Shaping a nanobody against a bacterial ferredoxin

The target is a bacterial protein annotated as a ferredoxin. Its site is a largely helical surface that combines charged side chains with a nonpolar stretch near the C-terminus.

Target sequence: MVSSSMTSQEIEACIKACLDCHQVCTEMVMHCLKQGGEHVEPSHIQAMLDCAEICQTSAHFMLRRSPLHGRTCEVCAEACERCASECGRFDDERMKACADACRTCARACRDAAPIALAA

Starting nanobody, numbered sequentially along the chain: QVQLQESGGGLVQAGGSLRLSCTASGRIDSESAFGWFRQAPGKDREFVAAIRGSTGSTDNAGSVKGRFTISRDNAKNTVYLQMNSLKPEDTAVYYCAARARDPGNPYRWSIYWGQGTQVTVSS

Predicted structure:
């Protein structure tokens, strides 16, 4: 078990959530390209690409216990919430699943960067 | 805008107990994390305890582990710090903090601070 009493379990959960969210968002870009129409609006595609990129980065920082992981988790949480909002505008089940994965990741990122770091 | 108001501070003898309350107003929801910090005269502000929004899991600083318990009542947007077995070293101004949505960017979460409440533990 990692010696940090504050965040070890939350960091492990966040790593898993970020890697899952990275995979889902990356795959969803291709899904959206196949759908066309509103699915390929630039802001929608950008949200998924941003989310996928920052999720992978955050997972790497946490895996190596970088002292910067809290800051990357904050950016990741914001990107994931934006992505969830974008995906939530659509009714199909794949988009809904993506939105849920992004919301889960955003929550995990906030838990992994605990309020204790505000001191 | 989010505002936090602490209460429950006061003077207590060593070995005694106090319960601090912090009530949040504004845009606060069940996913907001809360924390307690303290600052003794001449020292830096230090972390005391926190409760996470999504899991409800808690953390305590080593110096208060086993003696202080943080809890929350989401219906009242209130967080509590139960302080038992108080020591003179616990004397400080106690601050409540919350992580809540930034009013200017709904995807961003910021830290908001209360004004503090004095706790004095006499020997």
């Amino acid at each position: 078990m990692v010696s940090s009493s504050m965040t070890s379990q939350e960091i492990e959960a966040c790593i898993k959530a970020c890697l899952d969210c990275h995979q889902v968002c990356t795959e969803m870009v291709m899904h959206c390209l196949k759908q066309g129409g509103e699915h390929v609006e630039p802001s929608h595609i950008q949200a998924m690409l941003d989310c996928a990129e920052i999720c992978q980065t955050s997972a790497h920082f946490m895996l190596r216990r970088s002292p910067l992981h809290g800051r990357t988790c904050e950016v990741c949480a914001e990107a994931c919430e934006r992505c969830a909002s974008e995906c939530g505008r659509f009714d199909d089940e794949r988009m809904k699943a993506c939105a849920d994965a992004c919301r889960t990741c955003a929550r995990a990122c906030r838990d992994a960067a605990p309020i204790a770091l505000a001191a | 805008q989010v505002q936090l108001q602490e209460s429950g501070g006061g003077l207590v003898q060593a070995g005694g107990s106090l319960r601090l309350s912090c009530t949040a107003s504004g845009r606060i929801d069940s996913e907001s994390a809360f924390g307690w910090f303290r600052q003794a005269p001449g020292k830096d502000r230090e972390f005391v305890a926190a409760i996470r929004g999504s899991t409800g899991s808690t953390d305590n600083a080593g110096s208060v582990k086993g003696r202080f318990t943080i809890s929350r009542d989401n219906a009242k947007n209130t967080v509590y710090l139960q302080m038992n077995s108080l020591k003179p070293e616990d004397t400080a101004v106690y601050y409540c903090a919350a992580r809540a949505r930034d009013p200017g960017n709904p995807y961003r979460w910021s830290i908001y601070w209360g004004q503090g409440t004095q706790v004095t533990v006499s020997s």

All structures and changes in binding here come from computation, not experiment. Each variant is built on the best design so far, called the reference, and its mutations are kept only if it does better. Mutations always belong to the binder and come in pairs, so explanations are inferences.

At the start, the binder's CDR1 faces target Arg107 and Arg110, its CDR2 faces Met6, Glu10 and Asp111, and much of its CDR3 lies along Glu78 to Ser85. Its framework residues Phe37 and Phe47 meet the target's C-terminal stretch.

The binder bearing E31Q+Y107R is predicted to stick far worse than the reference. In the reference, binder Glu31 forms salt bridges with target Arg107 and Arg110, while binder Tyr107 lies against target Glu81, Arg82 and Ser85. Glutamine gives up the negative charge, and arginine replaces a flat ring with a positive group near Arg82. Either could hurt, but the variant has no reliable modelled pose to inspect.

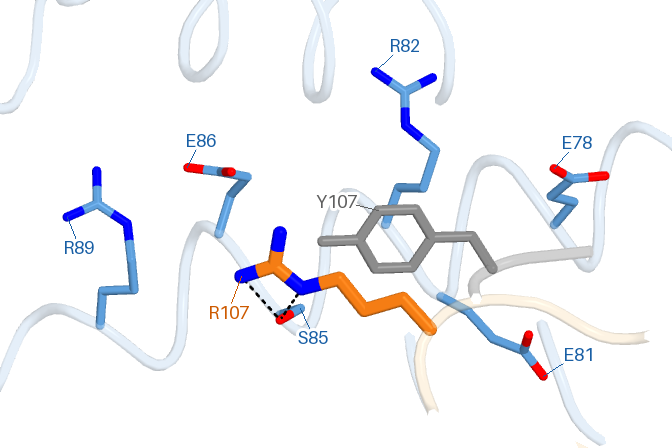
Y107R near target Glu81, Arg82 and Ser85, with the old side chain gray, the new one orange and target residues blue. Each close-up shows one of several predicted models, with close polar atoms joined by dashes; the text goes by what most predictions agree on, which may be fewer bonds.

Predicted affinity decreases following R52K+D59V. In CDR2, Arg52 forms a salt bridge with target Glu10, rests against Asp111 and hydrogen-bonds to its backbone. Lysine keeps only the salt bridge, suggesting that arginine's broad guanidinium group supplies more than charge. Val59 also loses the contact that Asp59 makes with target Met6.

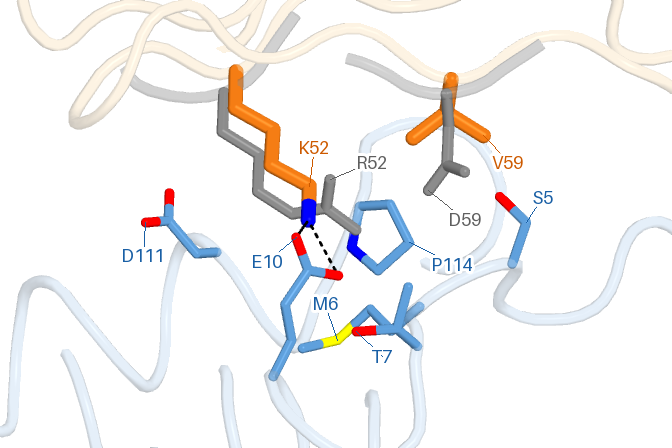
R52K+D59V near target Ser5, Met6, Glu10 and Asp111.

R52F+R101G is computed to be strongly affinity-reducing. It removes the binder arginines that pair with target Glu10 and, from CDR3, with Glu81. Neither replacement can form a salt bridge, and glycine may loosen the loop, although no dependable pose emerges to confirm this.

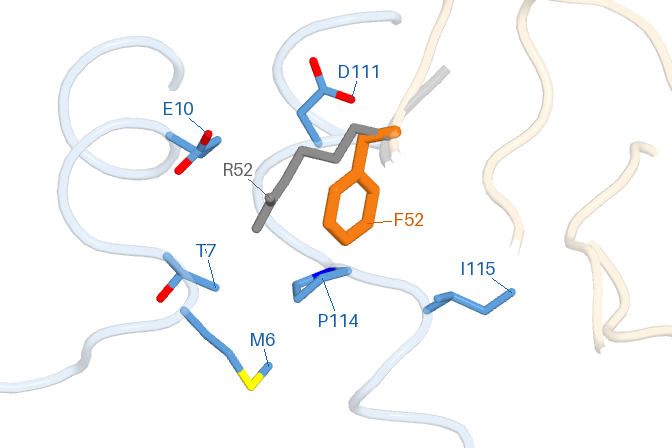
R52F near target Glu10 and Asp111, with the variant laid onto the earlier design's pose.

T55K+D59I is a large predicted loss for binding. In the reference, binder Thr55 only grazes target Asp111, and Asp59 touches Met6. Lysine near an acid and isoleucine near a methionine both sound reasonable, yet the variant cannot be placed with confidence, and the old contacts do not explain why.

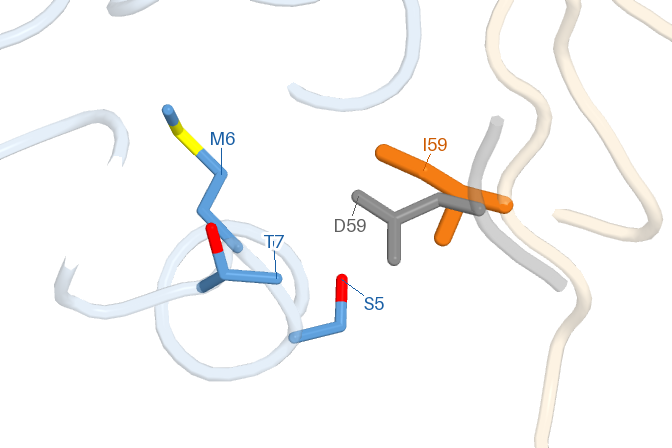
D59I near target Ser5, Met6 and Thr7.

In the S54T+S57R variant, the binder's modelled hold on the target is stronger. Binder Ser57 offers a hydrogen bond to target Glu10, whereas Arg57 forms a salt bridge with it, hydrogen-bonds to Gln9 and lies along both. Thr54 stays against target Arg107 but loses the serine's hydrogen bond to Asp111. The long, positive side chain at 57 is thus the likelier source of the gain. This variant becomes the reference.

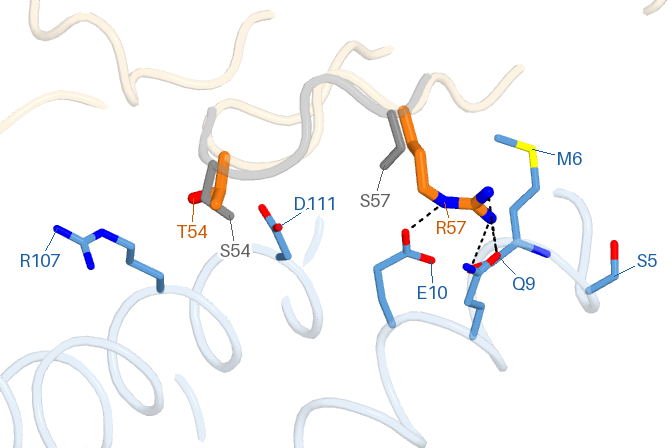
S54T+S57R near target Gln9, Glu10, Arg107 and Asp111.

With A50G+T55N, the binder is expected to bind more readily. Where Thr55 merely brushes target Glu10 and Asp111, Asn55 hydrogen-bonds to Glu10, settles against Asp111 and bonds to it through its own backbone. A neutral amide can donate hydrogen bonds between acids without being repelled. Binder position 50 hardly touches target Ile115 before or after. Both mutations are carried forward.

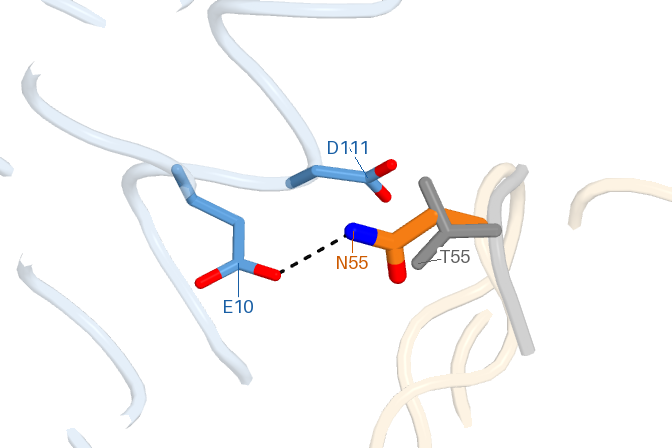
T55N near target Glu10 and Asp111.

The binder carrying F34Y+R57A is predicted to stick less well than the reference. Alanine gives up Arg57's salt bridge with target Glu10, its contact with Gln9 and a hydrogen bond it now makes to the Met6 backbone. Binder Arg52 also loses its bond to the Asp111 backbone. Position 34 remains marginal to target Ile115, so the missing arginine probably matters more.

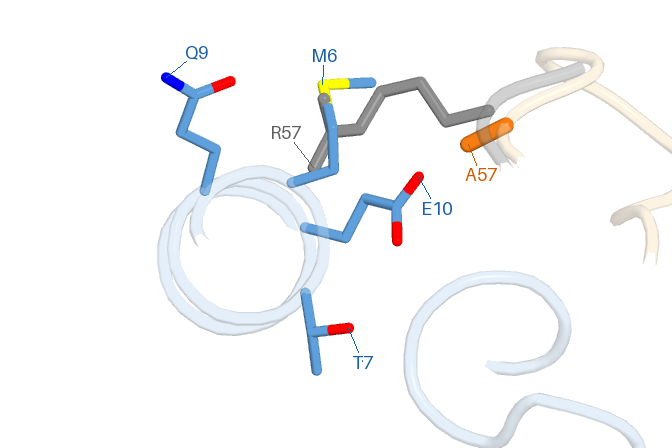
R57A near target Met6, Gln9 and Glu10.

Computed affinity falls sharply following A33S+G35N. Both CDR1 positions start in faint contact with target Ile115. Ser33 makes no steady contact, while Asn35 hydrogen-bonds to the backbone of Ile115 and Leu117. However, the binder shifts, and its Glu31 and Arg52 no longer lie snugly against target Arg107 and Glu10, respectively. New hydrogen bonds apparently do not repay the disturbance elsewhere.

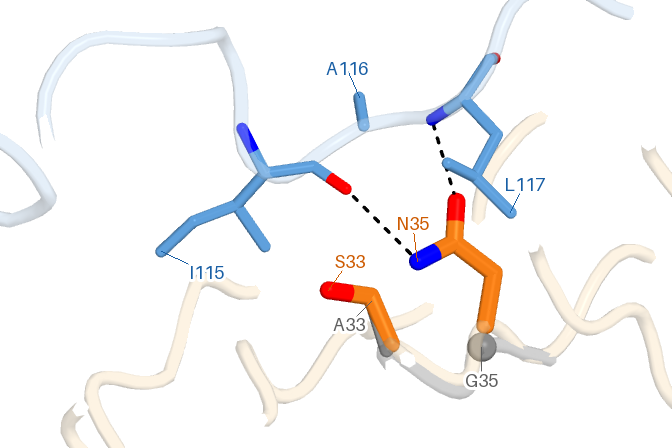
A33S+G35N near target Ile115, Ala116 and Leu117, with the old binder laid onto the new pose.

Y107F+R108T is classed as strongly affinity-reducing in the prediction. By now binder Tyr107 also touches target Glu78 and hydrogen-bonds to Ser85. Phenylalanine keeps the ring against Glu81, Arg82 and Ser85 but loses both of those interactions. The short Thr108 scarcely reaches Glu78, on which Arg108 rests. Across the interface, binder Asn55 loses its bond to Glu10, so the cost may extend beyond CDR3.

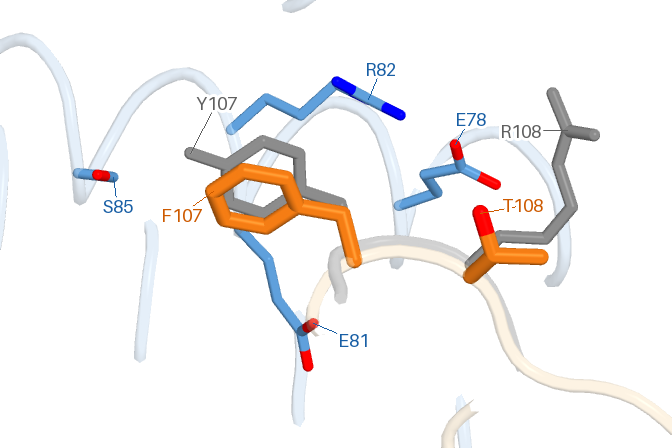
Y107F+R108T near target Glu78, Glu81, Arg82 and Ser85.

R52P+R57Y is a heavy loss for predicted binding. Both binder salt bridges to target Glu10 disappear. Tyr57 lies against Ser5, Met6 and Glu10, but Pro52 only skims Asp111, and binder residues 54 and 55 lose their backbone bonds to it. Proline may distort CDR2, and an aromatic ring supplies no countercharge.

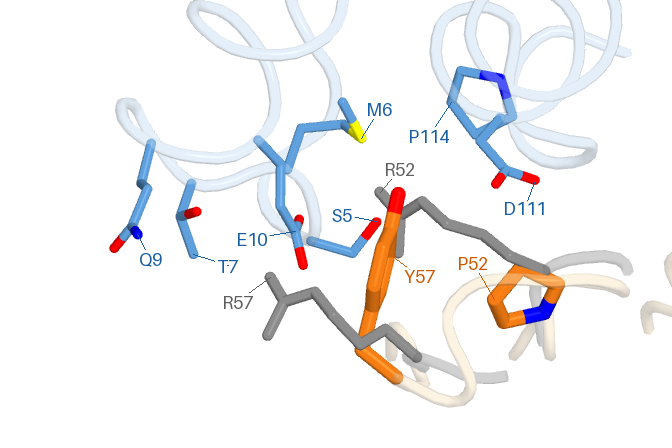
R52P+R57Y near target Ser5, Met6, Glu10 and Asp111.

In the N55T+R101S variant, the modelled hold is weaker. Thr55 hydrogen-bonds to target Asp111 but lacks asparagine's bond to Glu10. Ser101 loses the salt bridge to target Glu81, and binder Trp109 loses its hydrogen bond to the same glutamate. Arg101 may therefore help to organize its CDR3 neighbors as well as supplying charge.

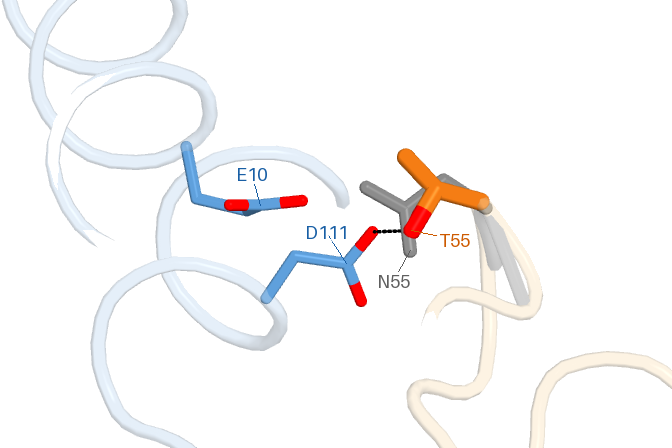
N55T near target Glu10 and Asp111.

Given T54Y+I111W, the binder is predicted to bind more readily. Tyr54 keeps the contact with target Arg107 and the backbone bond to Asp111, while CDR3 Trp111 covers Ile115 and Ala118 as isoleucine does. The partners are unchanged, but rings offer broader surfaces, which plausibly suit both an arginine and a nonpolar patch. Binder Phe47 and Trp113 gain contacts with Ile115 and Ala118, respectively, although Arg57 and Arg99 give up bonds to the target backbone. This variant is the new reference.

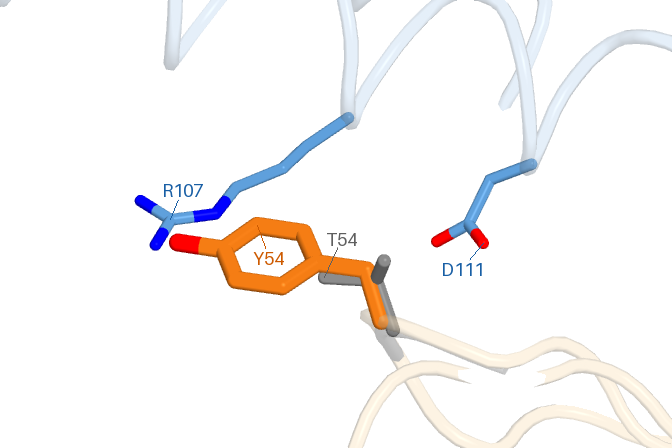
T54Y near target Arg107 and Asp111.

The binder bearing N55R+D59I is expected to stick much worse than the reference. Arg55 retains the backbone bond to target Asp111 but loses asparagine's close fit there and its bond to Glu10. Despite its charge, it forms no salt bridge. Ile59 touches target Thr7 in place of a now faint contact with Met6. Position 55 seems to reward fit more than positive charge, though Ile59 may share the blame.

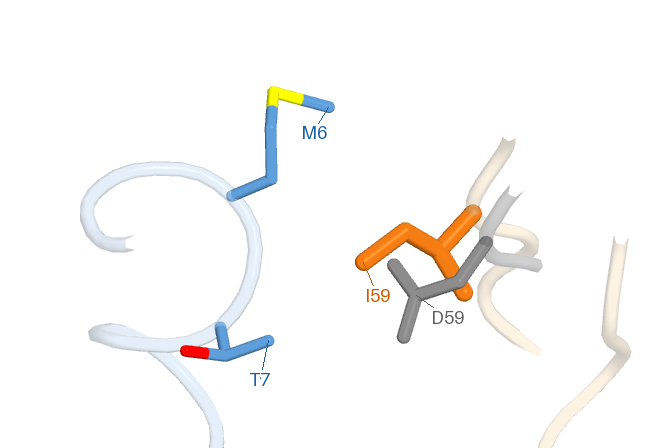
D59I near target Met6 and Thr7.

Predicted affinity drops steeply following A33S+G35M. The binder's small Ala33 and Gly35 sit at the edge of target Ile115, and methionine adds considerable bulk there. Crowding is plausible, but this variant yields no trustworthy pose.

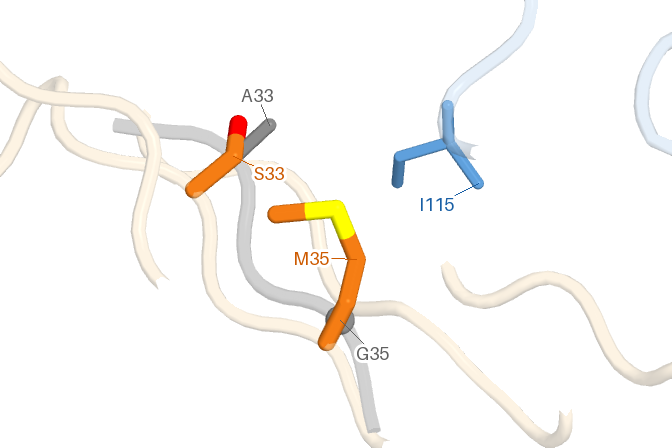
A33S+G35M near target Ile115.

G35M+G50A is computed to be affinity-reducing. Both binder glycines only graze target Ile115, whereas Met35 presses against Pro114, Ile115 and Ala118, and Ala50 against Ile115. The binder shifts, however, and its Glu31 loses the salt bridges to target Arg107 and Arg110. As with asparagine at 35, local gains seem to come at the expense of the overall placement.

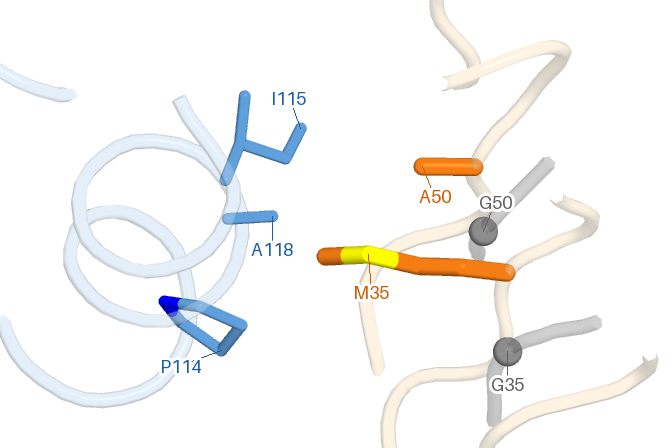
G35M+G50A near target Pro114, Ile115 and Ala118.

R52V+N55D is a large predicted loss for binding. Val52 touches target Asp111 but loses the bond to its backbone and the salt bridge with Glu10. Asp55 keeps its backbone bond while putting a negative charge beside Asp111. The pose moves, and binder Arg57 no longer lies along Gln9 and Glu10. Making CDR2 more negative probably conflicts with this acidic patch.

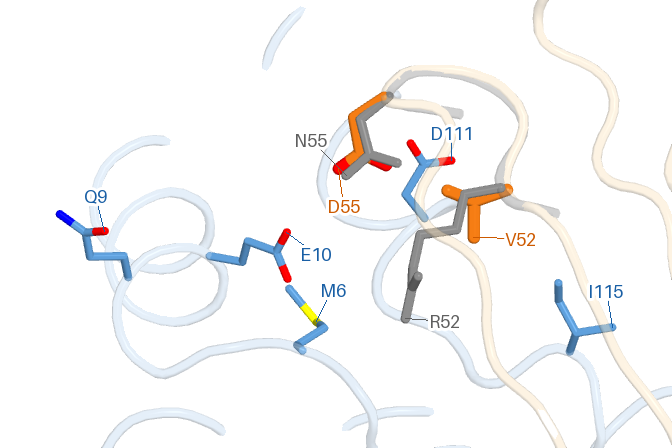
R52V+N55D near target Gln9, Glu10 and Asp111.

The best design is the reference established by T54Y+I111W. It differs from the start by A50G+S54Y+T55N+S57R+I111W, has a confidently modelled interface and is predicted to bind far better.

Final sequence: QVQLQESGGGLVQAGGSLRLSCTASGRIDSESAFGWFRQAPGKDREFVAGIRGYNGRTDNAGSVKGRFTISRDNAKNTVYLQMNSLKPEDTAVYYCAARARDPGNPYRWSWYWGQGTQVTVSS

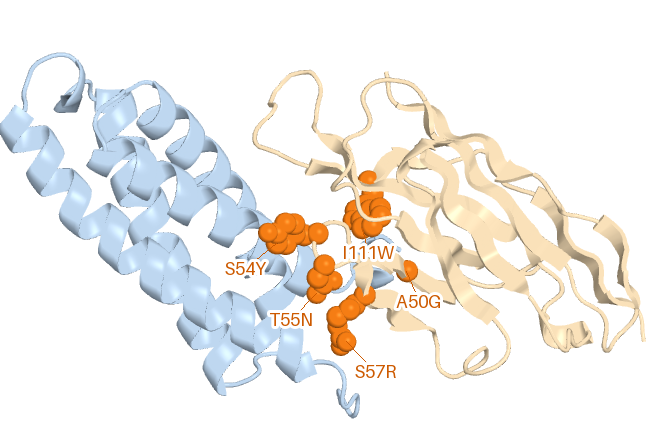
The whole final complex, with the target pale blue, the binder pale orange and side chains that differ from the start as orange spheres.

For the target's acidic patch at Glu10 and Asp111, the predictions favor arginines at binder positions 52 and 57, with a small neutral hydrogen-bond donor, asparagine, at 55. Opposite target Arg107 and Arg110, they favor keeping Glu31 and accept an aromatic ring at 54. Along target Glu78 to Ser85, they favor retaining Arg101, Tyr107 and Arg108, alongside the untested hydrogen-bonding residues Asn105 and Trp109. The nonpolar stretch from Ile115 to Ala119 suits the binder's aromatic Phe37, Phe47, Trp111 and Trp113.

The predictions disfavor replacing Arg52, even with lysine, putting either charge at 55, enlarging Gly35, or placing valine or isoleucine at 59. Each warning rests on paired mutations, so no single substitution is proven responsible. Overall, the favored designs enrich existing contacts while keeping the binder's placement and salt bridges intact.